# Swaps in a nanobody against a GyrI-like protein

Our target was a GyrI-like small molecule binding domain-containing protein from Micromonosporaceae.

Target sequence: MSESKHIAAVYFSASTPGALFAKAAEWCNANDGRYEIEAVQFEENIHGVAPDERYDLSLYFEPRK

Starting nanobody, numbered sequentially rather than by an antibody scheme: EVQLVESGGGVVQPGRSLRLSCAASGFTFSDNYISWVRQAPGKGLEWIGDIETSGTKILNPSLKSLVTISRDDSTNTLYLQMNSLRAEDTAIYYCAKSEEISSLDGDLWGKGTLVTVSS

The two are predicted to dock like this:
Amino acid sequence: MSESKHIAAVYFSASTPGALFAKAAEWCNANDGRYEIEAVQFEENIHGVAPDERYDLSLYFEPRK
Amino acid sequence: EVQLVESGGGVVQPGRSLRLSCAASGFTFSDNYISWVRQAPGKGLEWIGDIETSGTKILNPSLKSLVTISRDDSTNTLYLQMNSLRAEDTAIYYCAKSEEISSLDGDLWGKGTLVTVSS
Repeated sequence: MSESKHIAAVYFSASTPGALFAKAAEWCNANDGRYEIEAVQFEENIHGVAPDERYDLSLYFEPRK
Repeated sequence: EVQLVESGGGVVQPGRSLRLSCAASGFTFSDNYISWVRQAPGKGLEWIGDIETSGTKILNPSLKSLVTISRDDSTNTLYLQMNSLRAEDTAIYYCAKSEEISSLDGDLWGKGTLVTVSS
């Protein structure tokens, strides 16, 4: 049984794609060696969002010890 | 003294919303992941999500549509907002402190707060 294996996701939002990827890079560098990336999803939000939430990036990963 | 205290649990009807609080004392969020974890009756622990010092949210993607995690640094309090609750969301909800992201192996746990979703 693989009770300890699970997918987690970290979410970033920003007003520009450049700022968005900068946040993701900072997170990845700060947590180097503690994750295995499984998927990445980029989205632009159009309805009902603040300007600093226009772009979303989701990193799906498996945590590593 | 270092502790975590959950509150806000109770009985709610299906489809409703509930906000839980986790008040931290004796430490700050700056060096730790503070997680929400739940345990349904007769089930194992299910990790819900963390929020980092930076405000970055790490979530169980299967629960993304159900929950929102937030933090108030001025009161040293973590929040779990749950929406569109279902009977299967009935559980004891814990907050836990860990040095590991997305970990079920917290080194400090609250006593939990019970949420019962029932008509």

Every structure, and every verdict on whether a swap helped, hurt or preserved binding, came from computation rather than measurement.

## Trial 1: Y33E

We began in the binder's CDR1, where Y33 hydrogen-bonded to the target's N31 and rested against its R34. With Y33E, predicted binding persisted essentially unchanged relative to the start. The glutamate found no steady partner, which suggested that the tyrosine's contacts were dispensable. We stayed with the starting design.

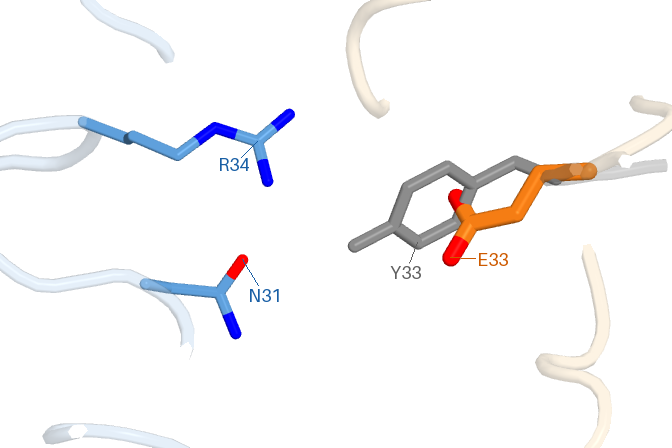
Y33E beside target N31 and R34, with the old side chain gray, the new one orange and target residues blue. Dashes in these pictures mark polar contacts in a single prediction; the description keeps to bonds found in a majority of the models.

## Trial 2: I101E

Over in CDR3, I101E replaced an isoleucine that lay against the target's W27 and F61. The binder was predicted to bind less readily. No reliable pose emerged for us to inspect, though a negative charge plausibly made a poor neighbor for those aromatic rings.

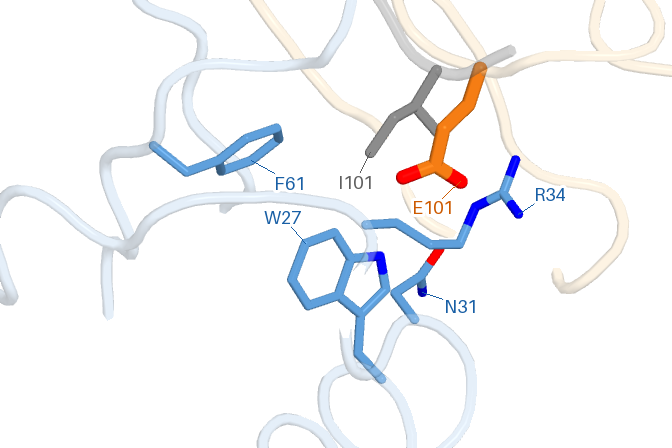
I101E with target W27, N31, R34 and F61.

## Trial 3: L59V

L59V shortened a CDR2 leucine that paired backbone to backbone with target A9 and leaned on target Y11. The modelled result was a loss in affinity relative to the start. The pose was again uncertain, so we could only guess that valine reached Y11 less well.

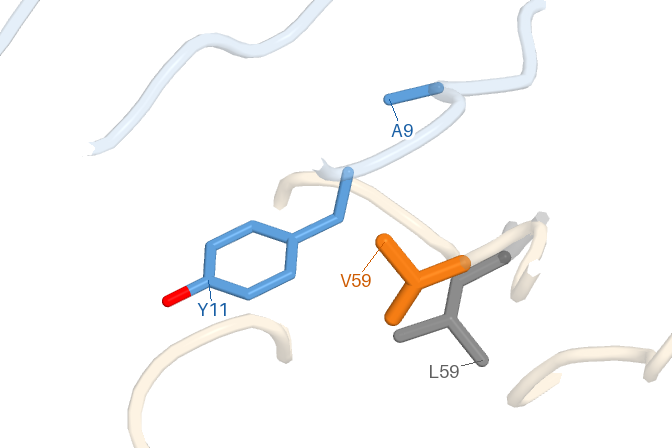
L59V with target A9 and Y11.

## Trial 4: S102A

In CDR3, S102 made a backbone hydrogen bond to target H6 and sat against target P63. S102A, which removed its hydroxyl, was expected to raise affinity, and we carried it forward. Alanine kept both contacts, while binder E100 gained a salt bridge to target R34. A plain methyl probably suited the nonpolar proline ring better.

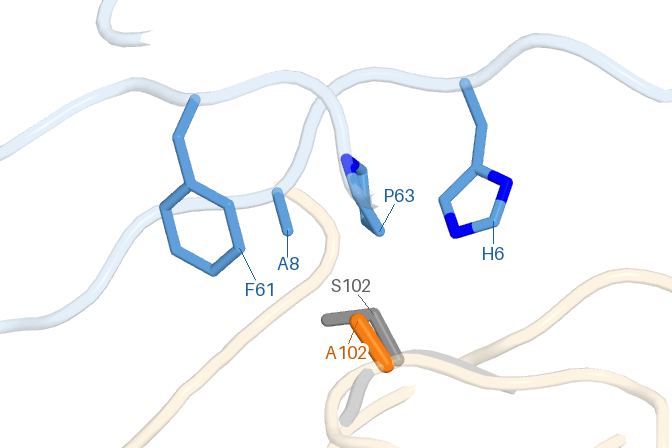
S102A with target H6, A8, F61 and P63.

## Trial 5: I101K

What about a positive charge where binder I101 met target W27 and F61? With I101K, predicted binding held level with the best design so far, so isoleucine stayed. Lysine lost F61 but lay along the target's W27 and Y35, with a hydrogen bond to its N31 and a backbone one to Y35. Its long carbon stem may have stood in for isoleucine while its tip found a polar partner.

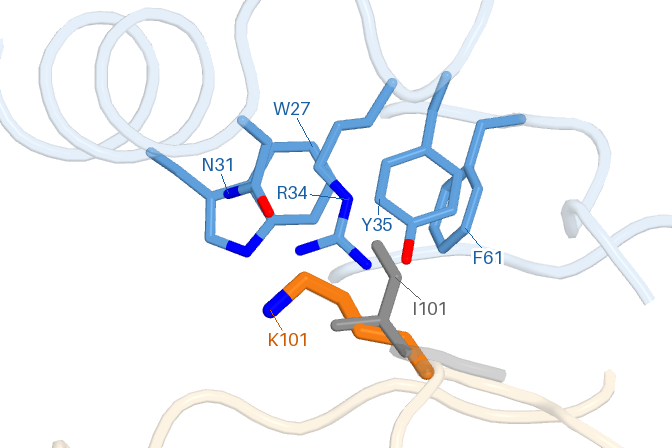
I101K with target W27, N31, R34, Y35 and F61.

## Trial 6: A102L

A102L enlarged the new alanine, which touched target H6 and P63. In the prediction, this binder engaged the target less readily. Leucine reached the target's A8 and P63, but the backbone bond to H6 disappeared, and binder I101 left target W27. The extra bulk seemed to push the loop out of place.

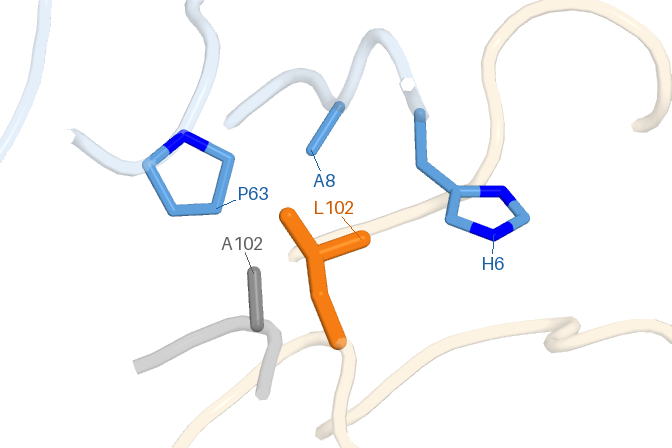
A102L with target H6, A8 and P63.

## Trial 7: I101L

I101L only moved a branch on the side chain facing target W27 and F61. Computed affinity was on a par with the best design so far, and we left the swap behind. Leucine kept W27 and exchanged F61 for target Y35, apparently an even trade of aromatic neighbors.

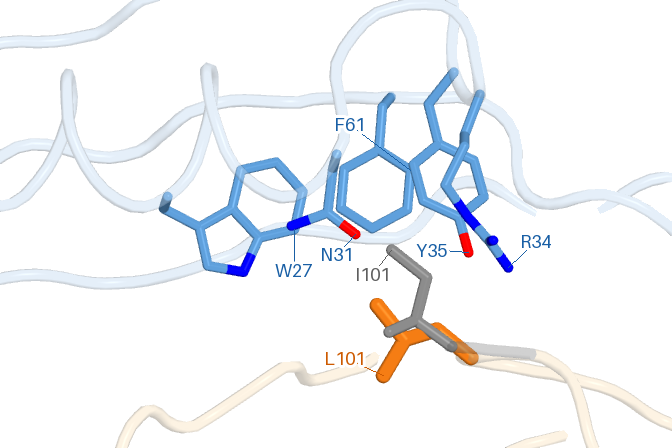
I101L with target W27, N31, R34, Y35 and F61.

## Trial 8: E100F

Next door, E100F removed the glutamate that formed the salt bridge with target R34. The swap was expected to leave affinity intact, and was not kept. Phenylalanine only grazed target K65, but binder D105 formed a salt bridge with that lysine, perhaps making up for the lost one.

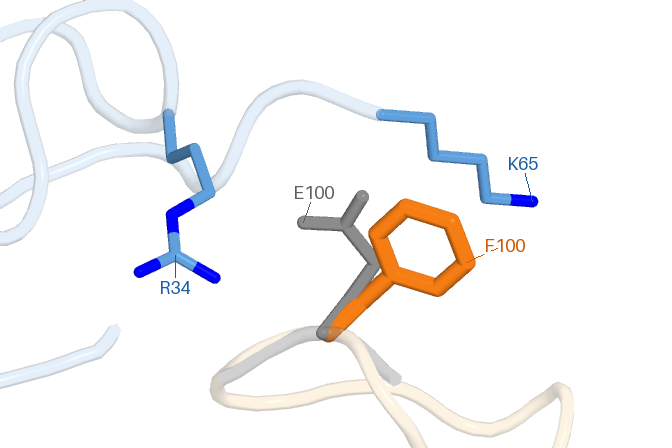
E100F with target R34 and K65.

## Trial 9: E52F

Back in CDR2, E52 hydrogen-bonded to target W27, and E52F put a ring in its place. Predicted binding remained about the same, so glutamate stayed. The ring settled against the target's W27 and N31, while binder K57 lost a backbone bond to target Y11. Gains and losses may have cancelled.

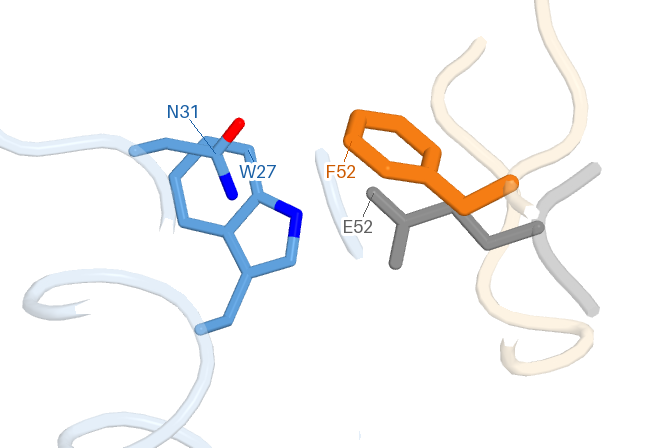
E52F with target W27 and N31.

## Trial 10: I58V

I58V trimmed a carbon from the CDR2 residue nestled against target V10 and F61. The binder was predicted to bind much as before, and we retained isoleucine. Valine still reached both partners, so it appeared large enough for this hydrophobic patch.

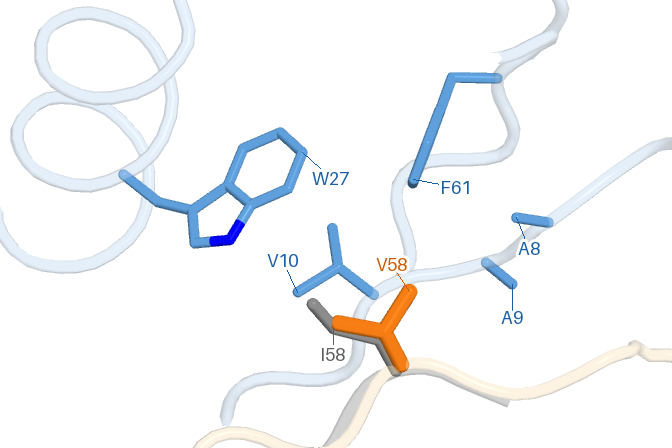
I58V with target A8, A9, V10, W27 and F61.

## Trial 11: E99W

E99W brought a large aromatic into CDR3, where glutamate by now only brushed target R34. Modelled affinity roughly matched the best design so far, which stood. Tryptophan made equally little contact with R34, suggesting that its extra surface went unused.

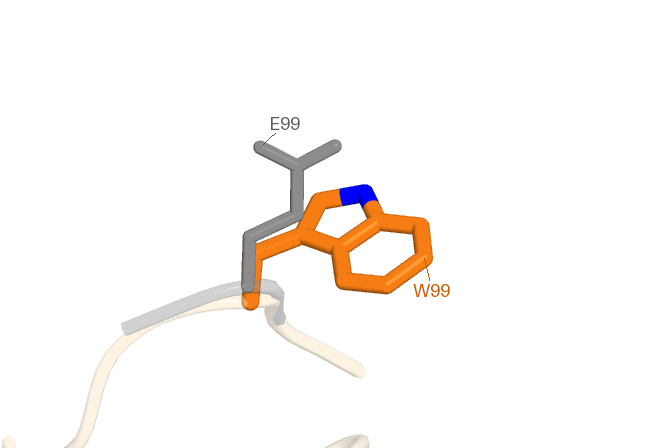
E99W, with no target residue near enough to draw.

## Trial 12: Y33M

Y33M replaced the CDR1 tyrosine, which at this stage only skimmed target N31 and R34. The swap was expected to increase affinity, and it joined S102A. Methionine had no steady target contact, but binder E52, T56 and I101 gained contacts with target N31, W27 and R34, respectively, while some others were lost. Any benefit was probably indirect, and removing the ring had not been enough with glutamate in the starting design.

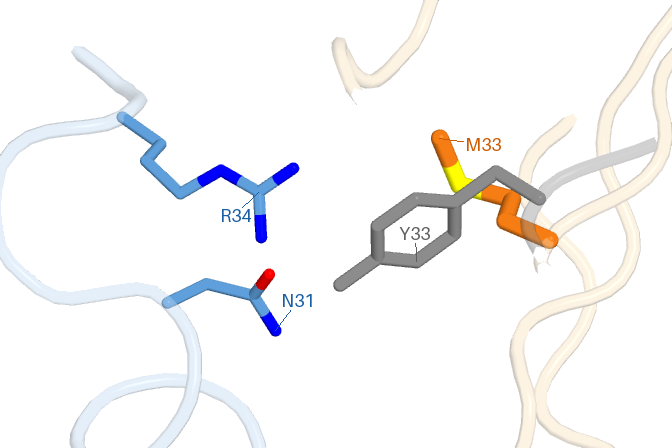
Y33M with target N31 and R34.

## Trial 13: A102F

Binder A102 still held its backbone bond to target H6 and its place against target P63. With A102F, predicted binding deteriorated sharply. Phenylalanine lost both contacts and merely grazed target K5, and binder I101 again came off target W27. Taken with leucine, this pointed to a space too tight for a large side chain.

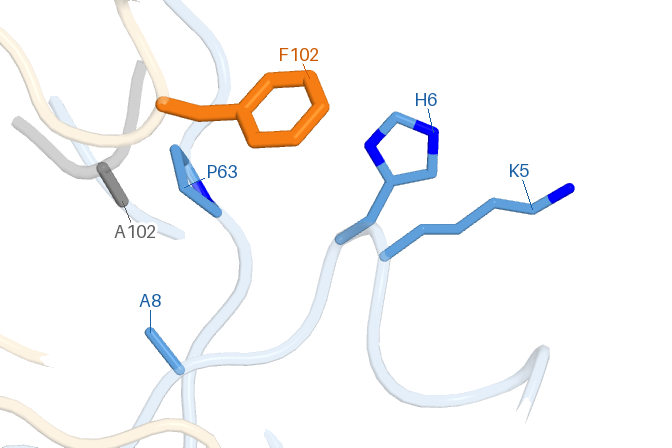
A102F with target K5, H6, A8 and P63.

## Trial 14: I58A

I58A cut the isoleucine, then resting on target W27 and F61, down to a methyl. The binder was predicted to bind far less readily. Alanine made only glancing contact with the target's A9 and V10. Since valine had been tolerated, the likely problem was too little hydrophobic bulk to cover the patch.

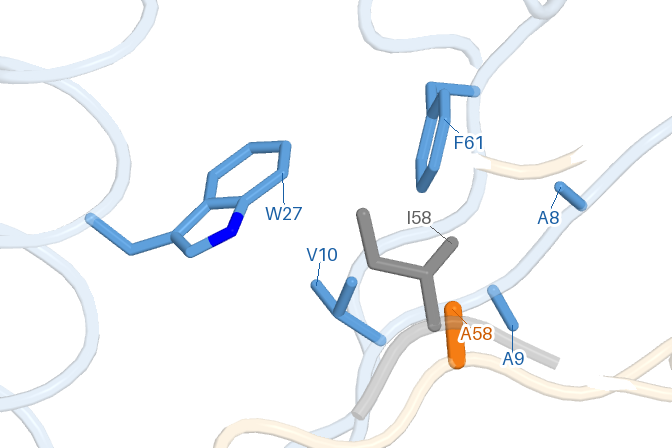
I58A with target A8, A9, V10, W27 and F61.

## Trial 15: L59I

L59I reshaped the leucine that bonded through its backbone to target A9 and touched target Y11. Computed affinity showed parity with the best design so far, so leucine remained. Isoleucine preserved both contacts. Because it branches near the backbone just as valine does, valine's earlier setback looked more like a matter of size.

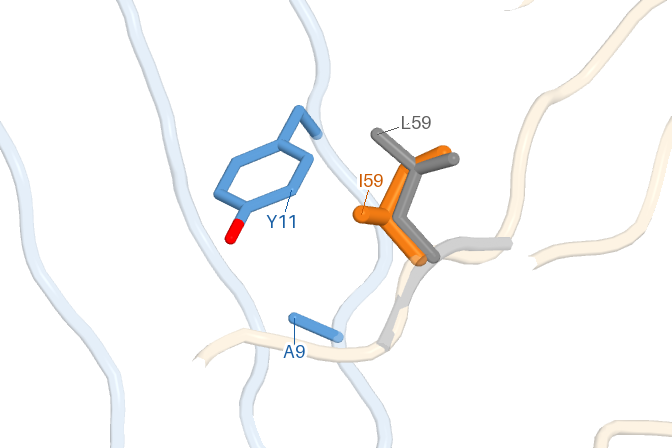
L59I with target A9 and Y11.

## Trial 16: I34M

I34M changed a CDR1 residue with no steady target contact. It was expected to strengthen binding, and we carried it forward. Methionine also stayed off the target, but binder K57 regained its backbone bond to target Y11 and binder I58 returned to target V10, as CDR2 gave up some contacts with the target's helix. The swap may have shifted the loops from within, though the contacts alone did not explain the gain.

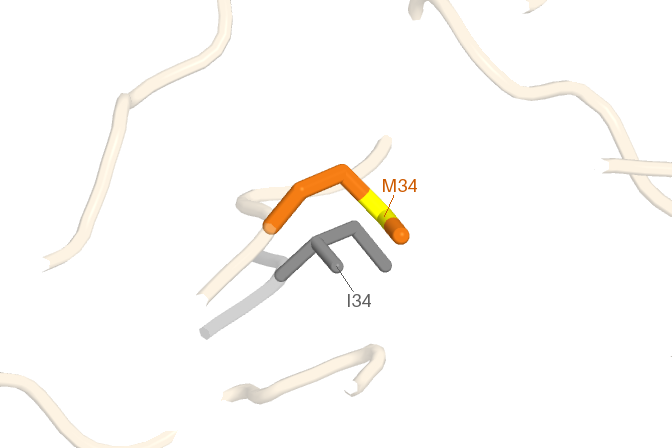
I34M, with no target residue close enough to show.

## Trial 17: I101E

I101E came up again in this newer background, where isoleucine touched target W27, F61 and the positively charged R34. Relative to the best design so far, predicted binding fell steeply. Glutamate formed a salt bridge with R34 and a hydrogen bond to target Y35, but lost W27 and F61. Those polar gains apparently could not replace the hydrophobic packing.

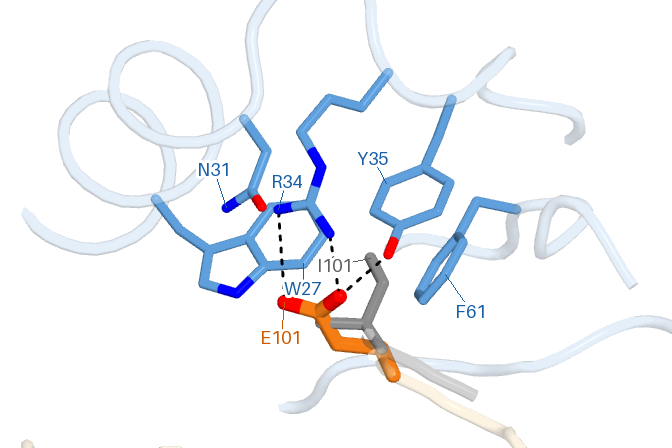
I101E with target W27, N31, R34, Y35 and F61.

## Trial 18: T56S

T56S took a methyl from the CDR2 threonine lying against target F12. The modelled binder bound less readily. Serine lost F12 and scarcely reached target W27, and the backbone bond between binder K57 and target Y11 vanished. The methyl may have helped hold CDR2 along the target's strand.

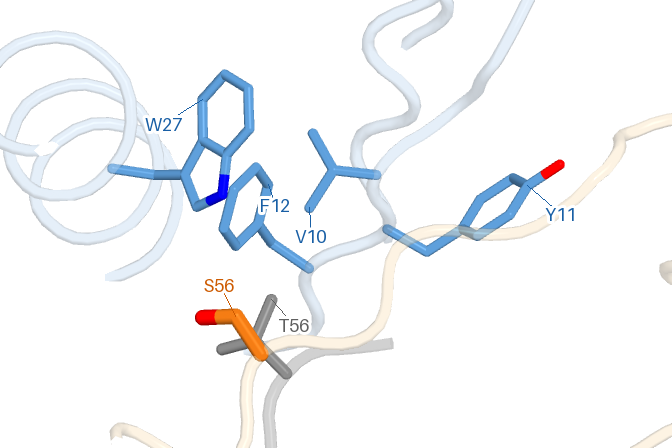
T56S with target V10, Y11, F12 and W27.

## The overall best and what the predictions favored

The top-ranked design carried Y33M, I34M and S102A. It was predicted to bind far better than the start, with a confidently modelled interface.

Final sequence: EVQLVESGGGVVQPGRSLRLSCAASGFTFSDNMMSWVRQAPGKGLEWIGDIETSGTKILNPSLKSLVTISRDDSTNTLYLQMNSLRAEDTAIYYCAKSEEIASLDGDLWGKGTLVTVSS

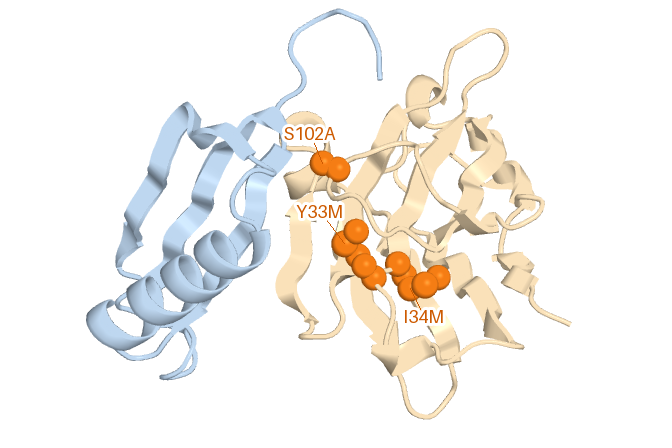
The whole final complex, with the target pale blue, the binder pale orange and side chains that differ from the start as orange spheres.

So what did this target want? The predictions favored a CDR2 laid along the target's strand, with binder K57 and L59 bonding backbone to backbone with target Y11 and A9. They preferred threonine to serine at binder position 56, a hydrophobic residue at least as large as valine at 58, and leucine or isoleucine at 59. The binder's framework W47, P61 and K64 also touched the target, but were never varied.

In CDR3, they favored a side chain at 101 with enough nonpolar surface to lie against target W27, whether isoleucine, leucine or lysine, and a small alanine at 102 beside target P63. Methionines at binder positions 33 and 34 seemed to help indirectly, while aromatics at 52, 99 and 100 brought no clear gain. The things to avoid, by these predictions, were glutamate at 101, bulk at 102, and trimming 56, 58 or 59 too far.